# Mutational analysis of a nanobody designed against YlbF

The starting design is a 126-residue nanobody that sits across a helical face of the cell fate regulator YlbF from Thermoactinomycetaceae.

Target sequence: MNPYDKAHELARALTDSEELTALLEAKRLVEQDPNDKLLMESFRQKQMEMSTYQMQGTEPSKELTEEWTKLVTEVSGKPNLAQYLEAEGRVGQLMQDINRILAAPFEELNDSDQG

Starting nanobody: QVQLVESGGGLVQAGGSLRLSCAVSGRIFSGSQFGWFRQAPGKEREFVATINWRYGIALYADSVKGRFTISRDTAKNMVFLQMNSLKIEDTALYYCAVRQTNSLVLREDEKEYDYWGQGTQVTVSS

Predicted starting complex, target first:
Amino acid sequence: MNPYDKAHELARALTDSEELTALLEAKRLVEQDPNDKLLMESFRQKQMEMSTYQMQGTEPSKELTEEWTKLVTEVSGKPNLAQYLEAEGRVGQLMQDINRILAAPFEELNDSDQG
Amino acid sequence: QVQLVESGGGLVQAGGSLRLSCAVSGRIFSGSQFGWFRQAPGKEREFVATINWRYGIALYADSVKGRFTISRDTAKNMVFLQMNSLKIEDTALYYCAVRQTNSLVLREDEKEYDYWGQGTQVTVSS
């Protein structure tokens, strides 16, 4: 049994998965509406900015927090954007679970470092 | 599996304050959404407030906006509802609930929430 053959089978299963299929359709709908596309781009930029504060362990200003809250609320109220974000979350969980499975064979290597 | 245990309910005079706590155990997804709902005798359960776990983004029902504050402490796995300027109409059984998600989308519909606590009684007297 060849790991490369199984990796290709996994990729095909991902391509056909309900999760990825839903995400690609949701992405297509958002990208076809100029207003949705612009709002999603703004959301992504703010999300990245907020992630920097989380990584540094620092709090953003009150003003920045209010801007973020308004943007998340606005995106939550737009059906196509909400659908896209929820589909993205499901794919993210699926990939996280798969990565755990793929990592399992290598855990014995790390455990032997205790020496 | 997630378990939710509410506390902090009780009897309080109108105009007073209470702080409800919700202790959370189990796996919490980073995008999970926690909510407070309440049910008065003879009424349907209604949305009160919700908060996103990762960023602390909150939304409130119009009836409590400006008086109630939802918050969370990710280090202690706690969600709180600070209730100020309490009214007799706020008398209800208060439930903590969680919607397990990795998205930041906020939902107010109780049917979207996966796990529920047993509730804590808040009684506001004149």

Residues are numbered sequentially along each chain, without an antibody numbering scheme. The nanobody's CDR2 loop lies over target M50, Q54, W68, T69, V72 and T73. Its CDR3 loop spans nonpolar side chains, including target F43, V72 and L85, and makes polar contacts with target S76, E86 and Q93.

All structures and effects on binding come from computed models of the complex, not from measurement. Every mutation is in the nanobody, and each design is compared with the baseline, the best design up to that point.

## 1. R107L

R107 in CDR3 forms a salt bridge with target E86. Replacing it with leucine reduces predicted binding. No reliable pose emerges, but leucine can neither pair with an acid nor donate a side-chain hydrogen bond, which may explain the loss.

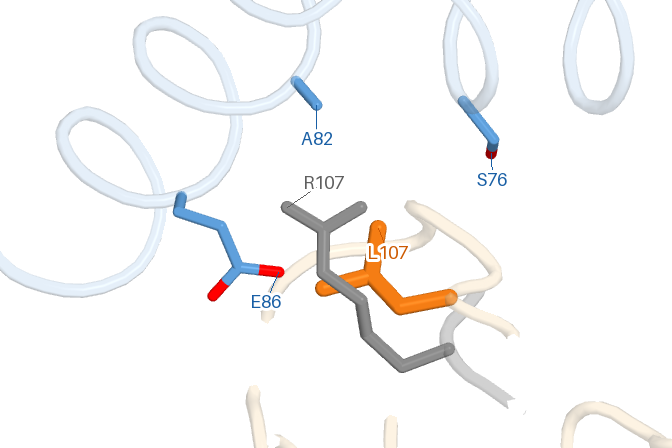
R107L is shown with target S76, A82 and E86; in all close-ups the old side chain is gray, the new one orange and the target's residues blue. Only one of the repeated predictions is pictured each time, with dashes for its possible hydrogen bonds; the discussion ignores those that don't recur across predictions.

## 2. N102D

N102 in CDR3 rests on target G89 and hydrogen-bonds to Q93. The aspartate variant is expected to be a weaker binder. Its placement is uncertain. The mutation keeps the size but trades a hydrogen-bond donor for a negative charge, plausibly unwelcome near target E86.

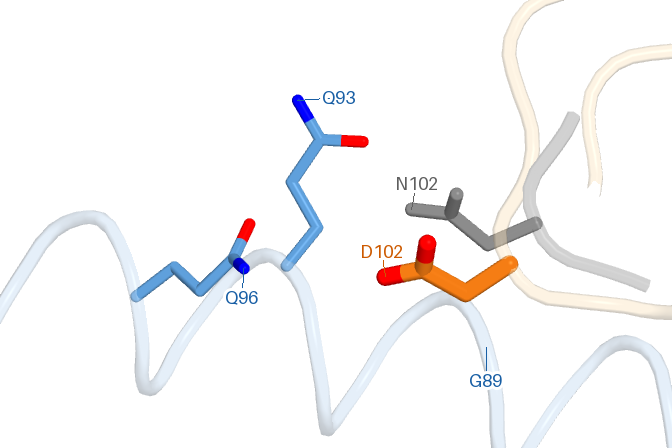
N102D is shown with target G89, Q93 and Q96.

## 3. Y55K

Y55 in CDR2 lies against target M50, Q54 and W68. Lysine here is predicted to destabilize the complex severely. The model yields no dependable pose. A thin, charged chain is probably a poor substitute for a flat ring beside methionine and tryptophan.

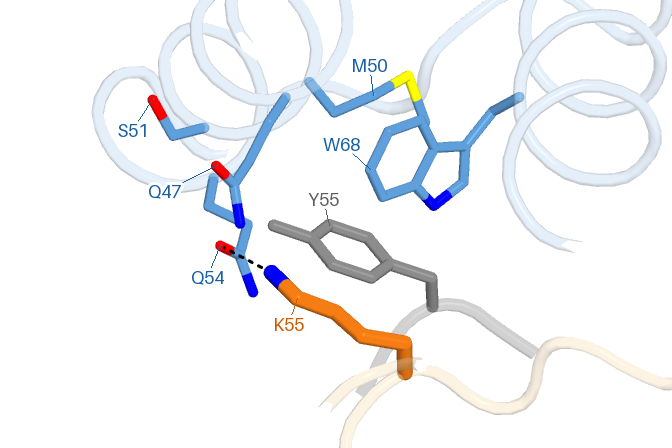
Y55K is shown with target Q47, M50, S51, Q54 and W68.

## 4. I57Y and L104V

I57 in CDR2 touches target W68, T69 and V72, while L104 in CDR3 contacts F43 and W68. With tyrosine and valine in their places, predicted binding is reduced. The pose is unresolved, so crowding at 57 cannot be distinguished from lost reach at 104.

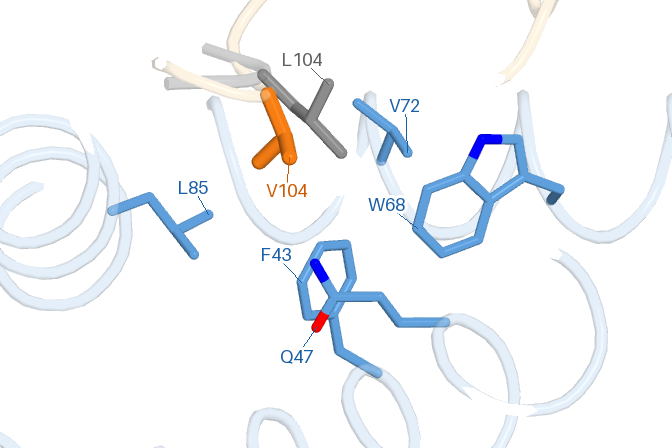
L104V is shown with target F43, Q47, W68, V72 and L85.

## 5. L106G

L106 in CDR3 packs against target V72, and its backbone hydrogen-bonds to S76. The glycine variant is expected to be a much weaker binder, and it cannot be placed with confidence. Removing the side chain probably both uncovers V72 and loosens the backbone facing S76.

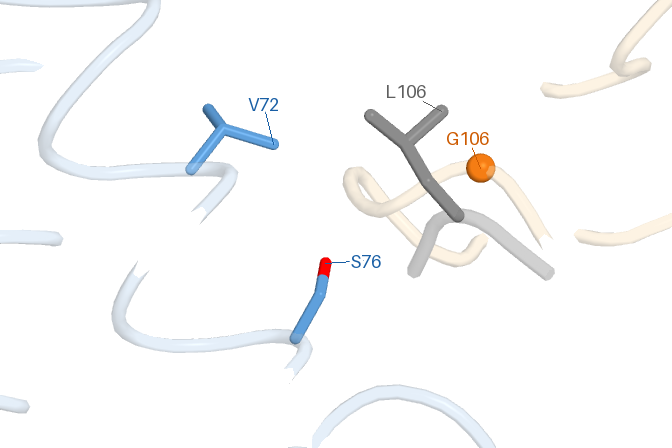
L106G is shown with target V72 and S76, the variant overlaid on the earlier design's pose.

## 6. F29L and R107K

F29 in CDR1 only grazes target Q93, and R107 pairs with E86. Together, the leucine and lysine mutations are predicted to destabilize the complex. No firm pose results. Lysine keeps the charge but lacks arginine's multiple donor groups, although F29L could equally be responsible.

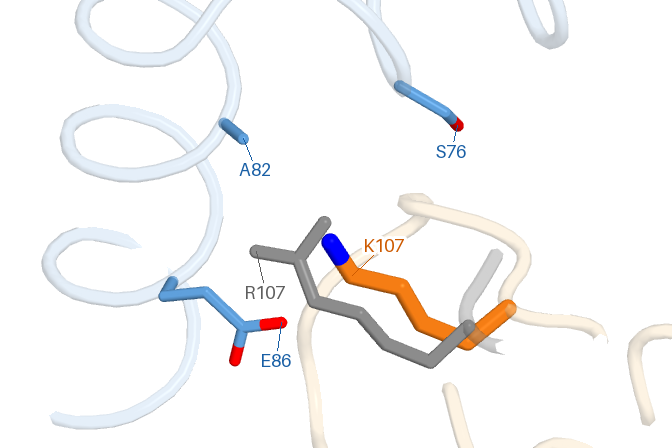
R107K is shown with target S76, A82 and E86.

## 7. L104P

L104 contacts the aromatic rings of target F43 and W68. With proline here, predicted binding is improved, and this design becomes the baseline. P104 keeps F43 and exchanges W68 for L85, while nanobody R107 gains a hydrogen bond to the backbone of target S76. Proline may hold CDR3 in a favorable shape while still offering a nonpolar surface.

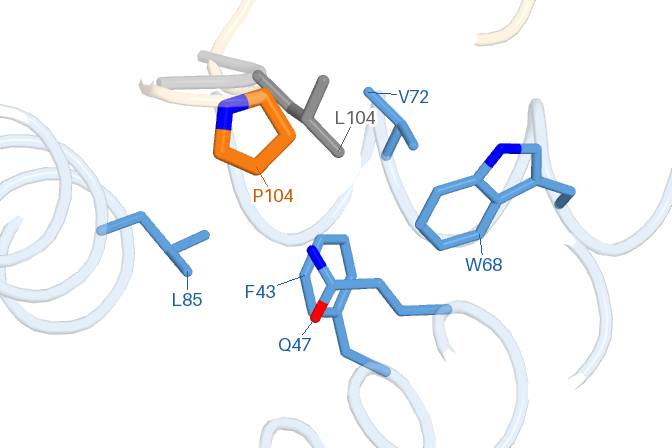
L104P is shown with target F43, Q47, W68, V72 and L85.

## 8. R99Q and R107G

Both CDR3 arginines form salt bridges with target E86, and R107 also bonds to the S76 backbone. Changing them to glutamine and glycine sharply reduces predicted binding. The pose is indeterminate. Losing both positive partners of E86 is a likely cause, though added flexibility from glycine may contribute.

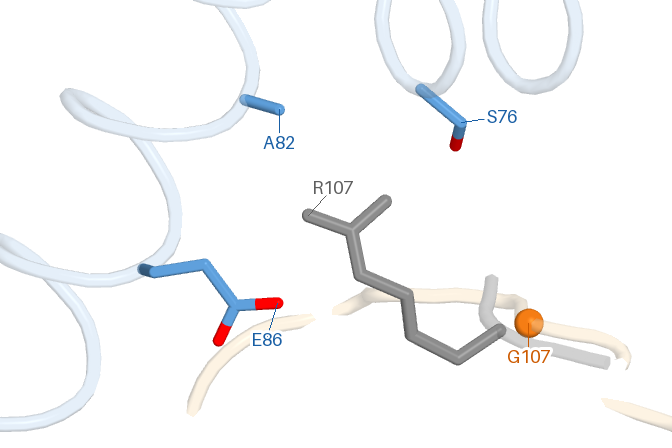
R107G is shown with target S76, A82 and E86, the variant overlaid on the earlier design's pose.

## 9. R54Q

Nanobody R54 in CDR2 leans on target Q54 and makes a backbone hydrogen bond to it. Glutamine leaves predicted binding essentially unchanged, so the baseline keeps arginine. The new residue retains both contacts and adds a hydrogen bond, while nanobody R107 loses its salt bridge to target E86. These changes may offset each other, or the backbone bond may be what chiefly matters at 54.

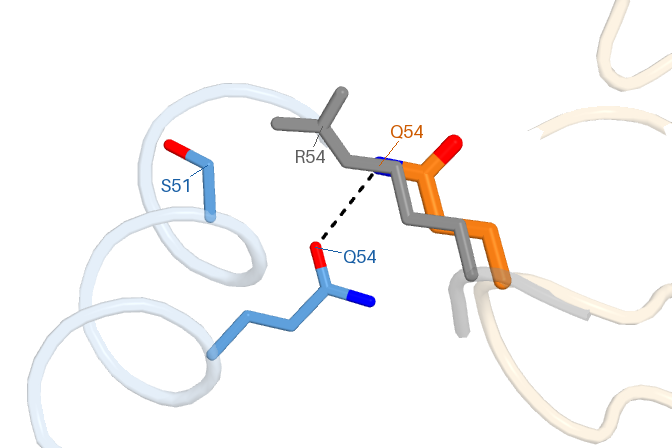
Nanobody R54Q is shown with target S51 and Q54.

## 10. R27T and P104T

R27 in CDR1 lies near the like-charged target R100, and P104 touches target F43 and L85. With threonine at both positions, the nanobody is expected to be a weaker binder. T27 makes no consistent contact, and T104 meets F43 and V72. Any relief of repulsion may be outweighed by losing proline's rigidity, but the mutations are not tested separately.

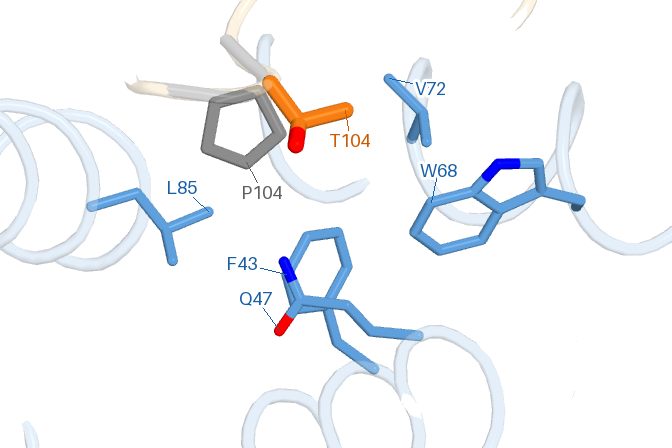
P104T is shown with target F43, Q47, W68, V72 and L85.

## 11. L106I

L106 covers target V72 and bonds through its backbone to S76. Isoleucine is predicted to stabilize the complex and joins P104 in the baseline. I106 makes the same contacts, so they do not explain the gain. Branching nearer the backbone might restrain the loop or refine the fit.

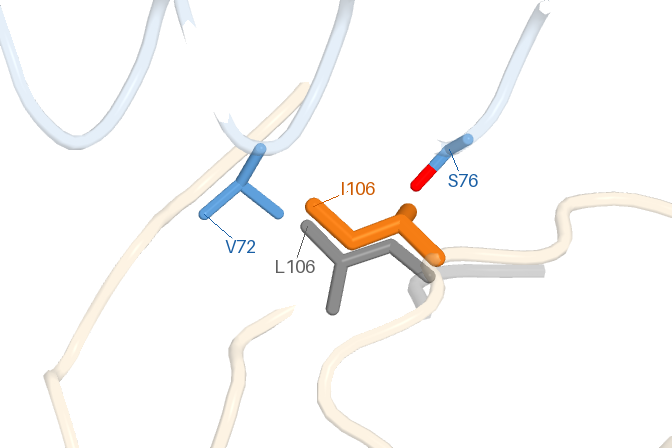
L106I is shown with target V72 and S76.

## 12. P104R

P104 sits against target F43 and L85. Arginine at this position is expected to make a far weaker binder. No credible pose is obtained. A long, charged side chain probably fits this nonpolar patch badly, and proline's backbone restraint is also lost.

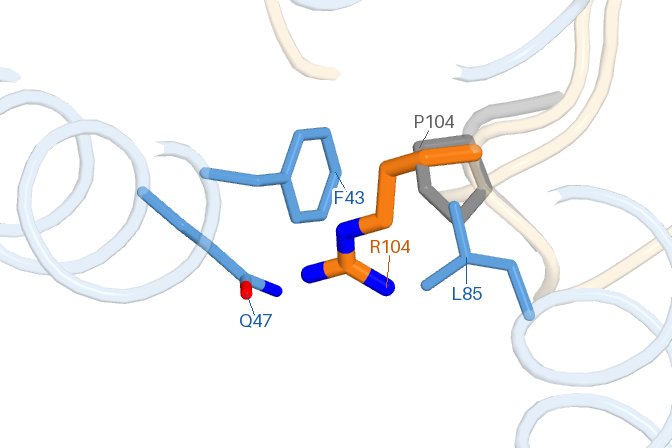
P104R is shown with target F43, Q47 and L85.

## 13. Y55W and R99K

Y55 contacts target M50, Q54 and W68, and R99 pairs with E86. Mutating them to tryptophan and lysine reduces predicted binding. W55 keeps M50 and W68 but loses Q54. K99 retains the salt bridge, while nanobody R107 loses its bond to the target S76 backbone. Either mutation could shift the loops enough to account for this.

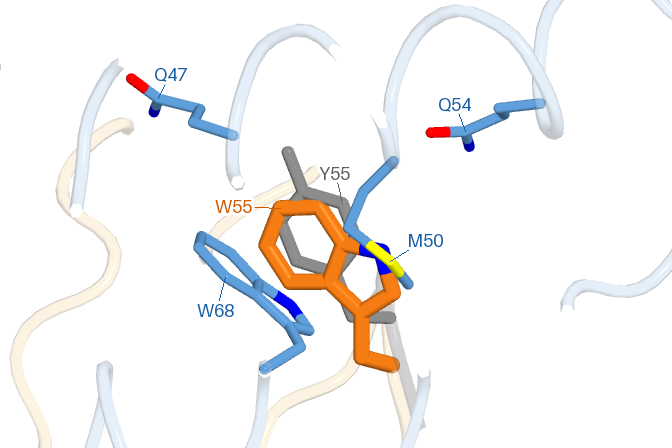
Y55W is shown with target Q47, M50, Q54 and W68.

## 14. V105H and I106V

V105 in CDR3 nestles among target S76, A82, L85 and E86, while I106 contacts V72 and S76. Histidine and valine together are predicted to destabilize the complex greatly. The pose is unreliable. Histidine may be too large and polar for the enclosed site, though the shorter side chain at 106 may share the cost.

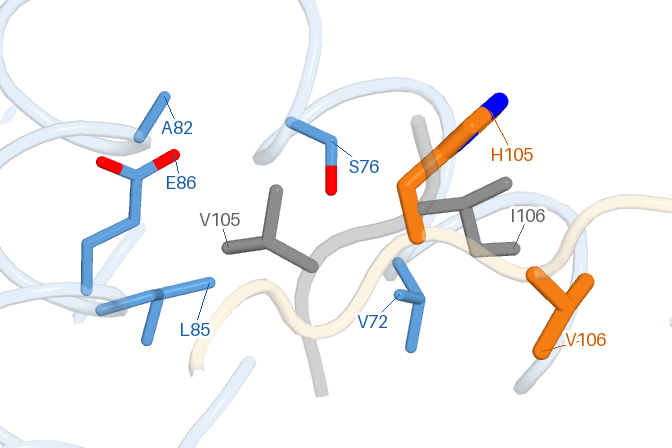
V105H and I106V are shown with target V72, S76, A82, L85 and E86.

## 15. S103T

S103 in CDR3 lies against target E86. With threonine, predicted binding is strongly reduced. T103 only brushes L85 and E86, nanobody P104 loses target L85, and R107 loses its bond to the S76 backbone. The added methyl group appears to disturb the seating of the loop, suggesting little spare room here.

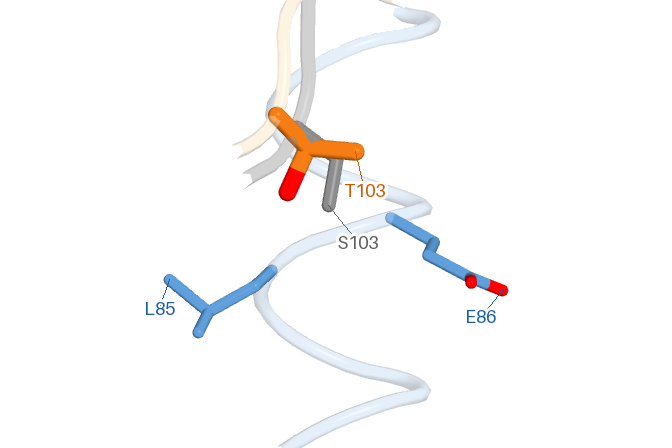
S103T is shown with target L85 and E86.

## 16. Y55K and P104V

Y55 rests on target M50, Q54 and W68, and P104 on F43 and L85. The design with lysine and valine is expected to be a much weaker binder. K55 hydrogen-bonds to Q54 but gives up the ring's packing, and V104 keeps only F43. Y55K alone is similarly costly in design 3, so it may account for much of the loss.

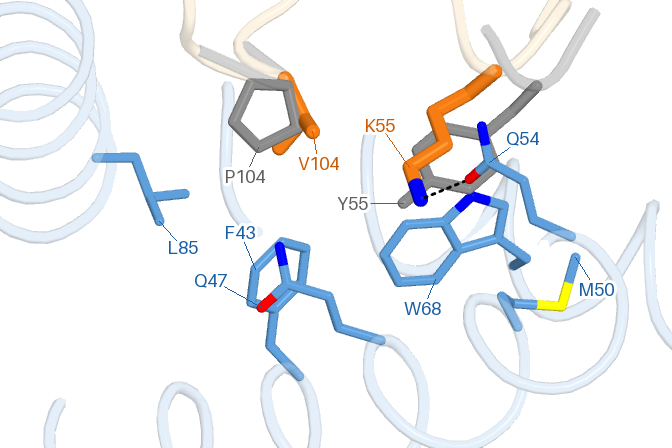
Y55K and P104V are shown with target F43, Q47, M50, Q54, W68 and L85.

## 17. I57T and N102Y

I57 packs against target W68, T69 and V72, while N102 touches G89 and hydrogen-bonds to Q93. Threonine and tyrosine together improve predicted binding, and both enter the baseline. T57 hydrogen-bonds to W68 and touches T69, and Y102 lies over G89 and Q93, where glycine leaves room for a ring.

Nanobody T101 and S103 gain hydrogen bonds to target E86, and R27 no longer sits near target R100. Nanobody F29 and P104 lose contact with target Q93 and L85, respectively. The new polar bonds may outweigh the lost packing, but neither mutation can be credited alone.

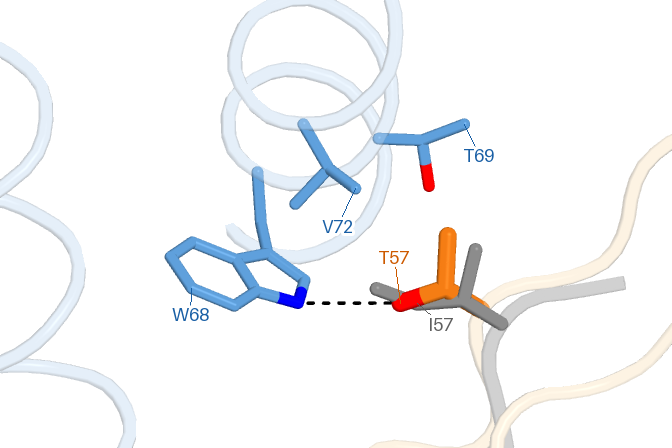
I57T is shown with target W68, T69 and V72.

## 18. T57M and Y102S

T57 bonds to target W68 and touches T69, and Y102 covers G89 and Q93. Methionine and serine together are predicted to destabilize the complex markedly. M57 packs against W68, T69 and V72, and S102 touches G89 and bonds to Q93, much as the starting residues do. Nanobody F29 and P104 regain their packing, but T101 and S103 lose their bonds to target E86, and R54 loses its backbone bond to target Q54. This reversal suggests that those hydrogen bonds matter more than the recovered packing.

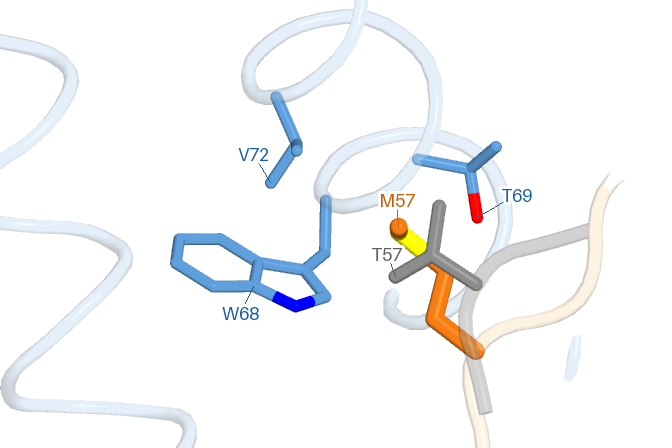
T57M is shown with target W68, T69 and V72.

## Final design

Design 17 is the best overall and carries I57T, N102Y, L104P and L106I. It is expected to be a much stronger binder than the starting nanobody, although its modelled interface is only moderately confident.

Final nanobody: QVQLVESGGGLVQAGGSLRLSCAVSGRIFSGSQFGWFRQAPGKEREFVATINWRYGTALYADSVKGRFTISRDTAKNMVFLQMNSLKIEDTALYYCAVRQTYSPVIREDEKEYDYWGQGTQVTVSS

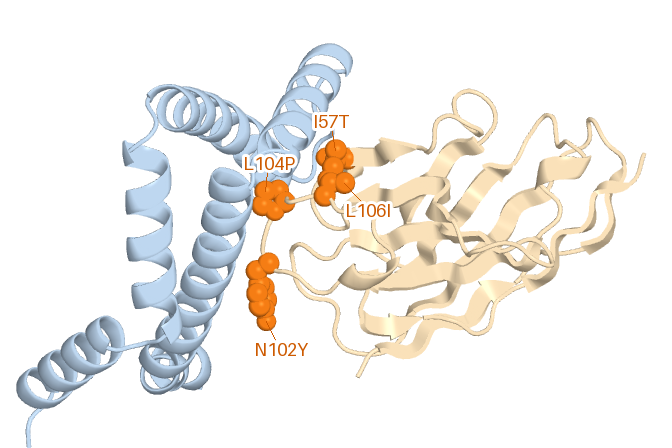
The final complex is shown with the target in pale blue, the nanobody in pale orange and the side chains that differ from the start as orange spheres.

## What the predictions favor

CDR3 carries most of the interface. The predictions favor compact nonpolar side chains at its center: P104 on target F43, V105 among S76, A82, L85 and E86, and I106 on V72. Around them, nanobody R99 supplies a positive charge for target E86, while T101 and the small S103 hydrogen-bond to the same acid. Arginine is preferred at 107, although in the final model it bonds to the target S76 backbone rather than pairing with E86.

In CDR2, the predictions favor tyrosine at 55 over target M50, Q54 and W68, while position 54 accepts arginine or glutamine. The small, polar T57 and the aromatic Y102 are supported as a pair.

The changes to avoid are a positive charge at 55 or 104, an acid at 102, extra bulk at 103, leucine at 107 and glycine at 106. Histidine at 105 and removal of both CDR3 arginines are also disfavored, though the former is tested only alongside another mutation.